Reshaping a minibinder against an ArsR-type helix-turn-helix protein

The starting design is an 82-residue minibinder that the prediction cannot place with confidence on its target, an HTH arsR-type domain-containing protein.

Target sequence: MTEHEREDSDLVAKGRALSSPLRLRILRLCLHHARTNKEIAGLLDINPASSLHHVRTLVRTGFLEPQEGRKGKRGAKEVPYIATRTSWSTPVDDIAPVLIETFVQETRGLMPGDIDVWRLGVKFNAARQQEMMGKLRAVVEEYMRLPADDDGEATSLLIAHHRDPSAD

Starting design: MKKKKYRHEIELFEEDGELRLKVDIFVSEDGKEEEVFALVIPIPVDERQVRLYRRAFERKIKRAEENDEDASAFRNVFKIYI

Here is the predicted structure of the unmutated complex.
Amino acid sequence: MTEHEREDSDLVAKGRALSSPLRLRILRLCLHHARTNKEIAGLLDINPASSLHHVRTLVRTGFLEPQEGRKGKRGAKEVPYIATRTSWSTPVDDIAPVLIETFVQETRGLMPGDIDVWRLGVKFNAARQQEMMGKLRAVVEEYMRLPADDDGEATSLLIAHHRDPSAD
Amino acid sequence: MKKKKYRHEIELFEEDGELRLKVDIFVSEDGKEEEVFALVIPIPVDERQVRLYRRAFERKIKRAEENDEDASAFRNVFKIYI
């Protein structure tokens, strides 16, 4: 197998692993806390065998990392998993629909006070649109580099900028 | 009947002791070249991730040239997600 063939296979496997709202939700659950498969299954209300299949896919592709435990003392203890953040640096084409569906799934059932939504329609030339999106990108990148606050509240942000089909 | 030709530049640089990656894509048509995409990967990368990015952009460019796609094919190619 050539180096290019290995790279292509790795890209396909990683892309498939991230192209699942359920697996993205698993990664989010493991972002700030290492969690066992049983805990993940419980939080998502899915059976543990199904959850384990997804966890194994994420471990194999490098997006989850098992944490070491004291194996052997009481038999097979449940292994906690932590997200590696490698999804931030993994190139995946056509991920937008998956991210949107994940947002819908994660926000389903939130109370009105738990979500703040802004909706903006504008008509700008290309230079002004690039300026606006550049500022938004800069803000996102600044805060994603910050360490978690020990007593902080976990929150999530989605920004979607798209062509306005009402102008068709 | 000239098709658009694309090329990319990948620049590795250090920021605060960490390896960072910048990608630029250019399109050429009728002897004129224009930059149509610029991205700095927002978190540090390692050598394996650099190779994956290089390969992913090579594949994207090949597809765009084969299908004579316009530069919009390169907008928002990669997203930040957790």

All structures and outcomes here come from comparing computer predictions, not from measurement. Each round makes changes to the binder and compares the result with the incumbent, the best design so far.

Round 1. Q: What do Ile43Arg, in a loop, and Glu58Ile, in the first helix, do? A: Predicted affinity decreases, and the starting design stays. Neither version has a reliable placement, so contacts cannot explain the difference.

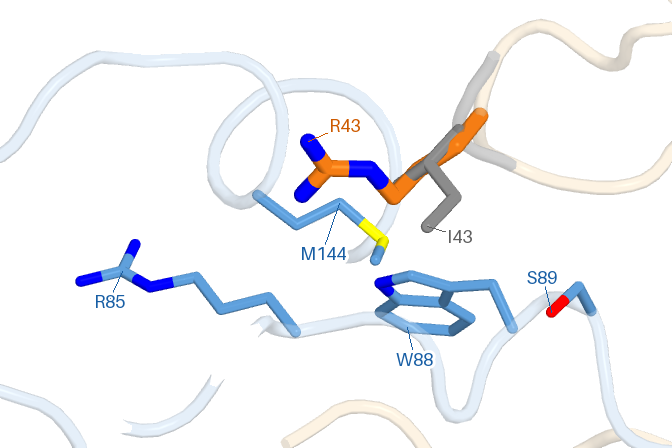
Ile43Arg near target Arg85, Trp88, Ser89 and Met144, with the old side chain gray, the new one orange and target residues blue. In every panel, a dashed line is a polar contact in that particular model; the discussion ignores those that don't recur across predictions.

Round 2. Q: How do Ala56Phe, in the first helix, and Ile80Phe, in the terminal loop, fare? A: The modelled interaction gets stronger, and both are kept. The binder now has a defined position: Phe56 rests against target Leu11, Pro91, Val92 and Asp93, and Phe80 against target Leu18, Val92, Ile95 and Leu99. The rings plausibly anchor it by covering mostly nonpolar surface.

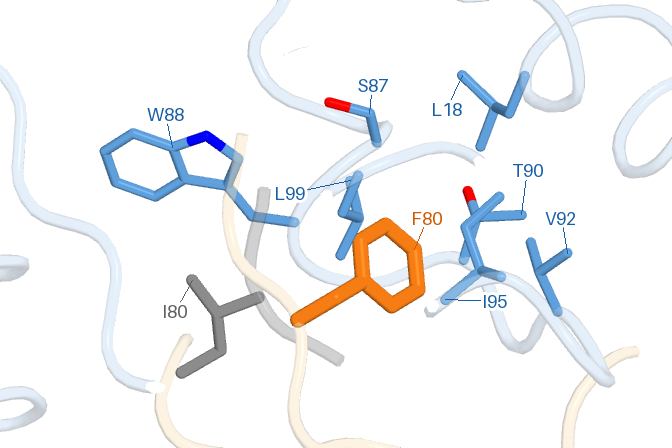
Ile80Phe with target Leu18, Val92, Ile95 and Leu99.

Round 3. Q: What follows from Phe56Leu and Phe78Leu? A: Predicted affinity decreases sharply, so the incumbent stays. Both rings lay against target Pro91, and with leucines the placement becomes uncertain. Aromatic faces pack well on proline, which may matter at one or both positions.

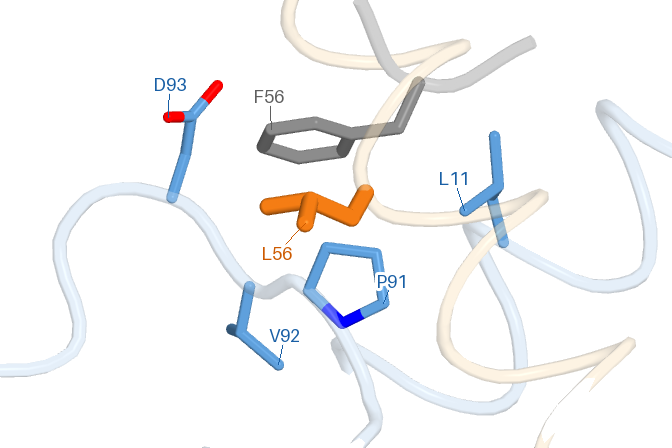
Phe56Leu laid onto the earlier pose, with target Leu11, Pro91, Val92 and Asp93.

Round 4. Q: What about Arg51Tyr and Tyr53Phe, both in the first helix? A: The pair is expected to reduce affinity and is dropped. Arg51 only grazed target Glu3 and Glu7, while Tyr53 lay against target Ser89 and Pro91. The variant cannot be placed reliably, leaving the cause open.

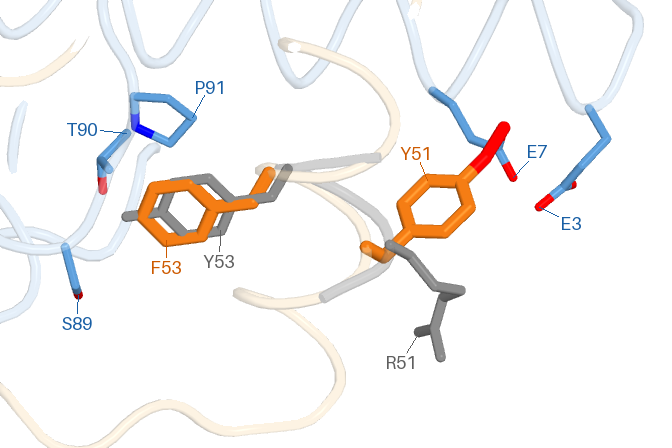
Tyr53Phe and Arg51Tyr with target Glu3, Glu7, Ser89 and Pro91.

Round 5. Q: What happens with Arg20Pro, in the second strand, and Tyr81Ala, in the terminal loop? A: The modelled interaction gets much weaker, and neither is kept. Arg20 sat near the like-charged target Arg145, and Tyr81 covered target Val140 and Met144; the variant has no dependable placement. Proline may disrupt the strand, and alanine offers little surface for packing.

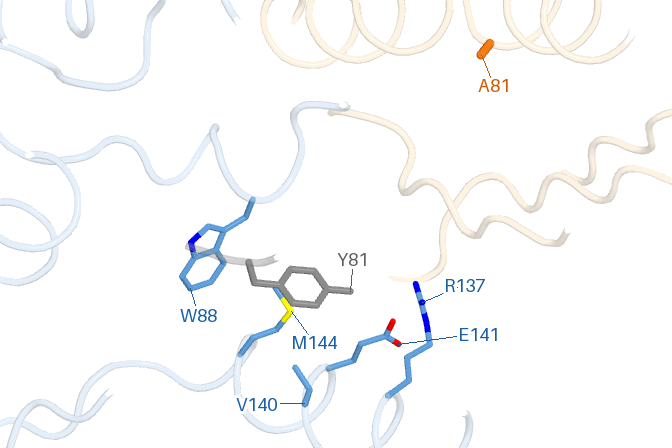
Tyr81Ala laid onto the earlier pose, with target Trp88, Val140 and Met144.

Round 6. Q: How does the design respond to Ile41Val, in a loop, and Asn76Ser, in the second helix? A: Predicted affinity increases, making this the incumbent. Neither old residue touched the target consistently. Now Val41 meets target Ser89, and Ser76 hydrogen-bonds to target Asp93, a natural partner for a hydroxyl. Shorter side chains may allow a closer approach, although binder Phe80 leaves target Leu18 and Val92.

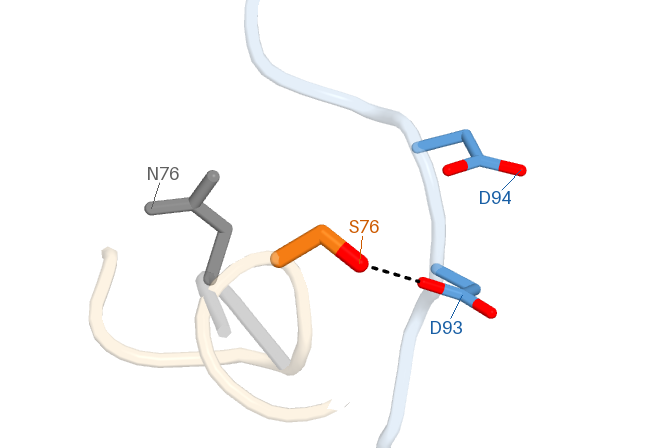
Asn76Ser with target Asp93 and Asp94.

Round 7. Q: What do Phe78Pro and Tyr81Pro do in the terminal loop? A: The modelled interaction gets stronger, and both carry forward. Position 78 trades a backbone hydrogen bond with target Val92 for packing against Val92 and Ile95. Pro81 keeps tyrosine's contacts with target Trp88 and Met144 but gives up Val140. Elsewhere, binder Tyr53 gains a hydrogen bond to the target Thr90 backbone, and binder Glu15 pairs with target Arg145. A stiffer loop may help seat the binder.

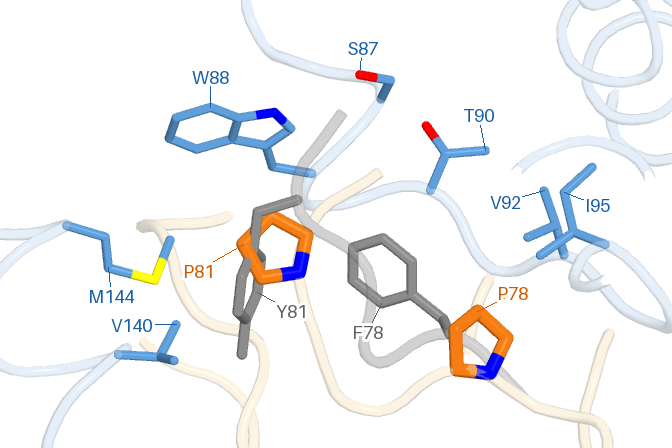
Tyr81Pro and Phe78Pro with target Trp88, Val92, Ile95 and Met144.

Round 8. Q: What comes of Arg20Asp and, in the first helix, Lys60Tyr? A: Predicted affinity falls steeply, and the incumbent stands. Asp20 turns repulsion from target Arg145 into a salt bridge, but binder Glu15 loses its own bridge there. Tyr60 replaces lysine's salt bridge to target Asp93 with a hydrogen bond, and binder Tyr53 loses its bond to target Thr90. These losses may outweigh the new charge pair.

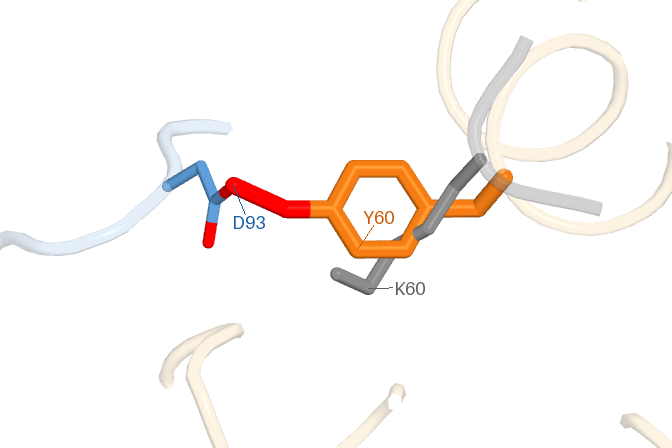
Lys60Tyr with target Asp93.

Round 9. Q: What if Tyr53Phe and Phe56Tyr move a hydroxyl along the first helix? A: This is expected to reduce affinity greatly, so it is set aside. Phe53 loses the hydrogen bond and packing with target Thr90. Tyr56 bonds to target Asp93 but leaves Val92, while binder Ser76 loses its bonds to target Asp93 and Asp94. The relocated hydroxyl may compete with Ser76.

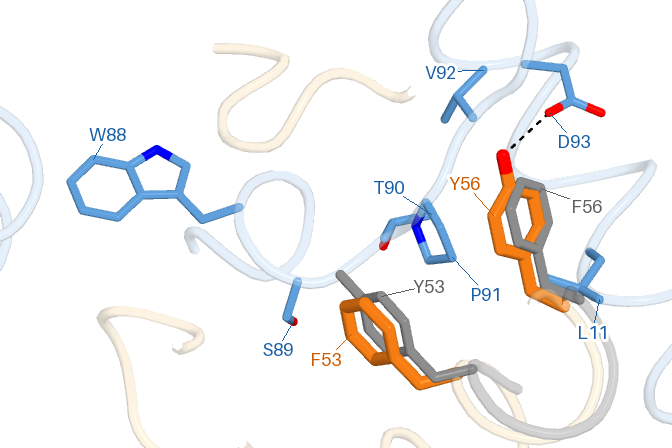
Phe56Tyr and Tyr53Phe with target Leu11, Thr90, Pro91, Val92 and Asp93.

Round 10. Q: How do Arg51Lys and Tyr53Trp compare? A: Predicted affinity is essentially unchanged, and the incumbent remains. Lys51 keeps arginine's salt bridge to target Glu3 but not to Glu7. Trp53 still covers target Ser89, Thr90 and Pro91, and bonds to the backbone of Ser89 instead of Thr90. Another large ring with a hydrogen-bond donor apparently serves.

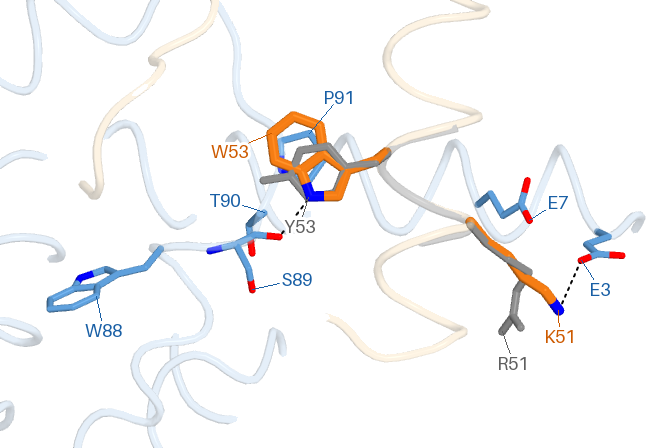
Tyr53Trp and Arg51Lys with target Glu3, Glu7, Ser89, Thr90 and Pro91.

Round 11. Q: What do the loop changes Ile43Gly and Pro78Leu bring? A: They are expected to enhance affinity and enter the incumbent. Ile43 leaned on target Trp88 and Ser89; Gly43 instead forms a backbone hydrogen bond with Trp88. Neighbouring binder Pro44 now reaches target Arg85 and Thr86 and bonds to Ser89, suggesting that glycine lets the loop lie closer. Leu78 keeps the packing on target Val92 and Ile95 and restores the backbone bond to Val92. Its success in this pair points toward Phe56Leu as the problem in round 3, though the surroundings differ.

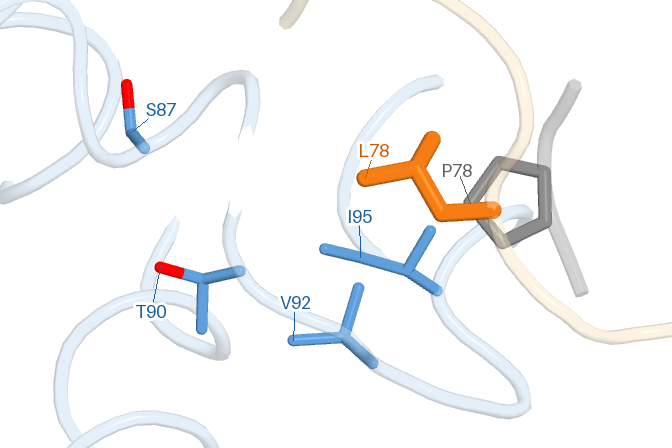
Pro78Leu with target Ser87, Thr90, Val92 and Ile95.

Round 12. Q: Where do Phe80His and Pro81Met lead? A: The modelled interaction gets far weaker, and both are discarded. Phe80, by now lying against target Arg137, Val140 and Glu141, gives way to a more polar ring with no lasting contact. Met81 only brushes target Trp88, whereas proline packed against Trp88 and Met144. Binder Gly43 also loses its backbone bond, so the two loops may support each other.

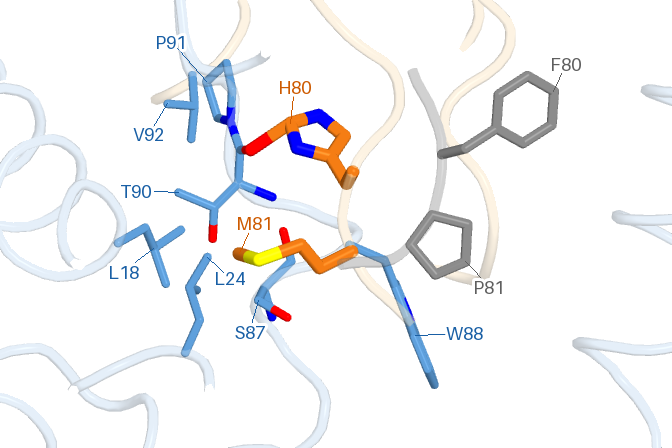
Phe80His and Pro81Met with target Leu18, Leu24, Trp88 and Val92.

Round 13. Q: What is the effect of Pro42Ala, in a loop, with Tyr53His? A: Predicted affinity decreases, and the incumbent holds. Ala42 retains proline's contacts with target Trp88 and Met144. His53 touches only target Pro91, losing Ser89, Thr90 and the hydrogen bond. Its shorter reach is a likely cause, though a looser loop could contribute.

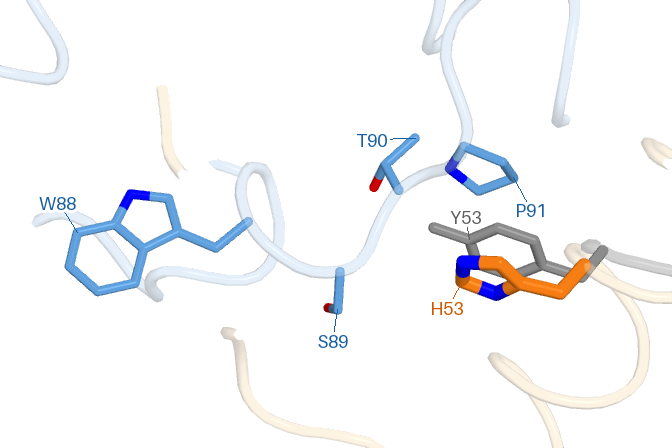
Tyr53His with target Trp88, Ser89, Thr90 and Pro91.

Round 14. Q: How does the first helix take Leu52Phe and Arg55Asn? A: A large drop in affinity is predicted, so neither stays. Phe52 keeps leucine's contacts with target Asp10, Leu11, Lys14 and Pro91 and adds Glu7. Arg55 lay along target His4, Glu7 and Leu11 and formed a salt bridge with Asp8; short, neutral Asn55 hardly reaches that helix. Lost reach and charge may both matter, as may the extra bulk at 52.

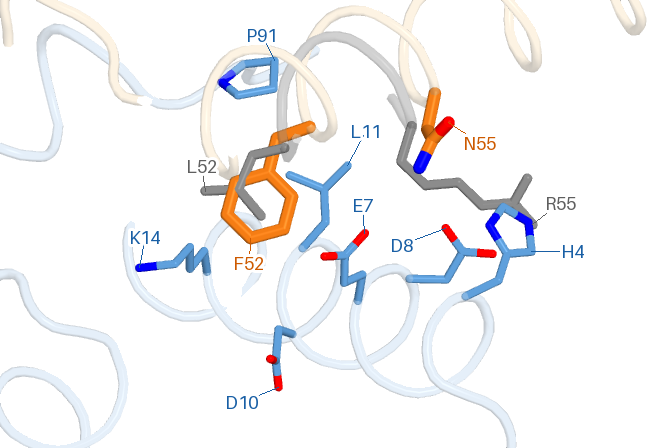
Leu52Phe and Arg55Asn with target Glu7, Asp8, Leu11 and Pro91.

Round 15. Q: What results from Arg20Glu and Arg51Tyr? A: The modelled interaction weakens markedly, leaving the incumbent in place. Glu20 pairs with target Arg145, and Tyr51 packs and hydrogen-bonds with target Glu7, which arginine only grazed. However, binder Pro42 and Gly43 lose their hold on target Trp88, and binder Pro44 leaves target Arg85. The local gains may come at that loop's expense.

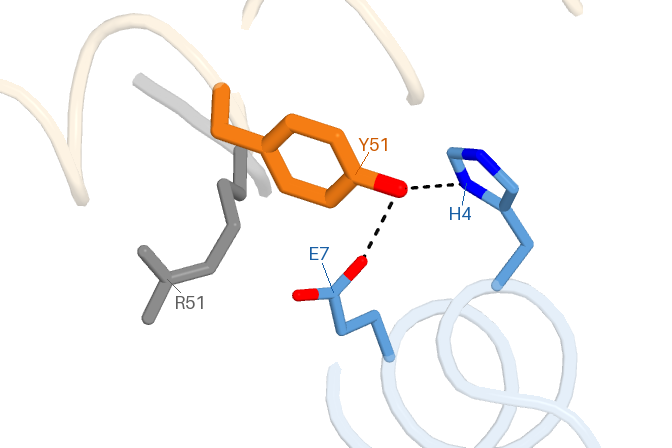
Arg51Tyr with target His4 and Glu7.

Round 16. Q: What about Tyr53Phe with Arg55Val? A: The pair is expected to reduce affinity and is not adopted. Phe53 still covers target Ser89, Thr90 and Pro91, and Val55 still meets target His4, Glu7 and Leu11. Missing are the hydrogen bond to target Thr90 and the salt bridge to target Asp8, suggesting that packing alone does not replace these polar links.

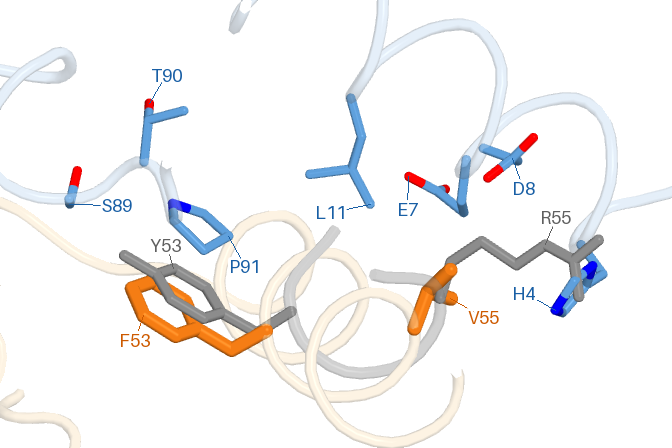
Arg55Val and Tyr53Phe with target Asp8, Leu11, Thr90 and Pro91.

Round 17. Q: What do Gly43Pro and Pro81Tyr do? A: Predicted affinity decreases greatly, and the incumbent is retained. Gly43 bonded to the backbone of target Trp88, and Pro81 packed against Trp88 and Met144; the variant has no trustworthy placement. Tyrosine at 81 was compatible with a defined pose earlier, so suspicion falls on Pro43, which is rigid and lacks a backbone NH.

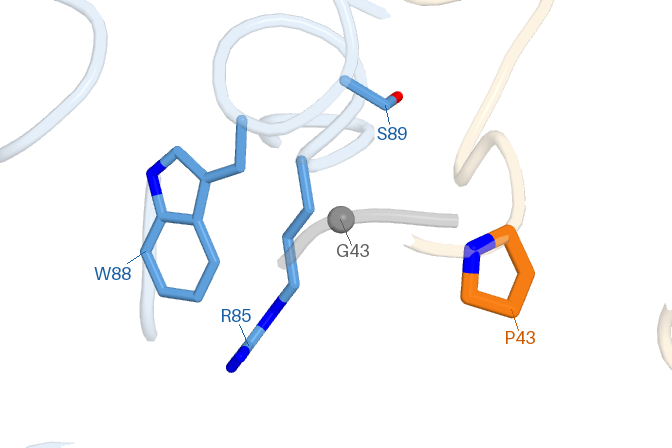
Gly43Pro laid onto the earlier pose, with target Arg85, Trp88 and Ser89.

The best design overall comes from round 11 and carries Ile41Val, Ile43Gly, Ala56Phe, Asn76Ser, Phe78Leu, Ile80Phe and Tyr81Pro. Its interface is confidently modelled, and its predicted affinity is far above that of the start.

Final design: MKKKKYRHEIELFEEDGELRLKVDIFVSEDGKEEEVFALVVPGPVDERQVRLYRRFFERKIKRAEENDEDASAFRSVLKFPI

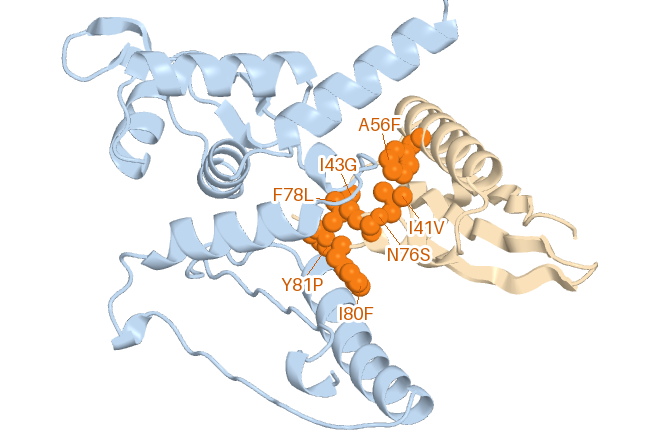
The final complex, with the target pale blue, the binder pale orange and side chains that differ from the start as orange spheres.

The predictions favor a binder that grips the target from Arg85 to Ile95 with both backbone bonds and nonpolar packing, although paired changes leave individual contributions uncertain. On the binder's first helix, they favor Leu52 and Phe56 over target Leu11 and Pro91, and a large ring with a hydrogen-bond donor, tyrosine or tryptophan, at 53. Long, positive side chains suit the acidic rim: binder Arg55 and Arg59 at target Asp8, and binder Lys60 at target Asp93.

Elsewhere, the predictions favor glycine at 43 and leucine at 78, which bond to the backbones of target Trp88 and Val92, and a small hydroxyl at 76 beside target Asp93 and Asp94. Binder Pro42 and Pro81 cover target Trp88 and Met144, and Phe80 supplies a nonpolar ring by target Val140. They disfavor combinations that remove the donor at 53, shorten Arg55, replace Phe56 or Phe80, or put proline at 43. Acidic residues at 20 also appear only in designs predicted to be much weaker, despite their new salt bridge to target Arg145.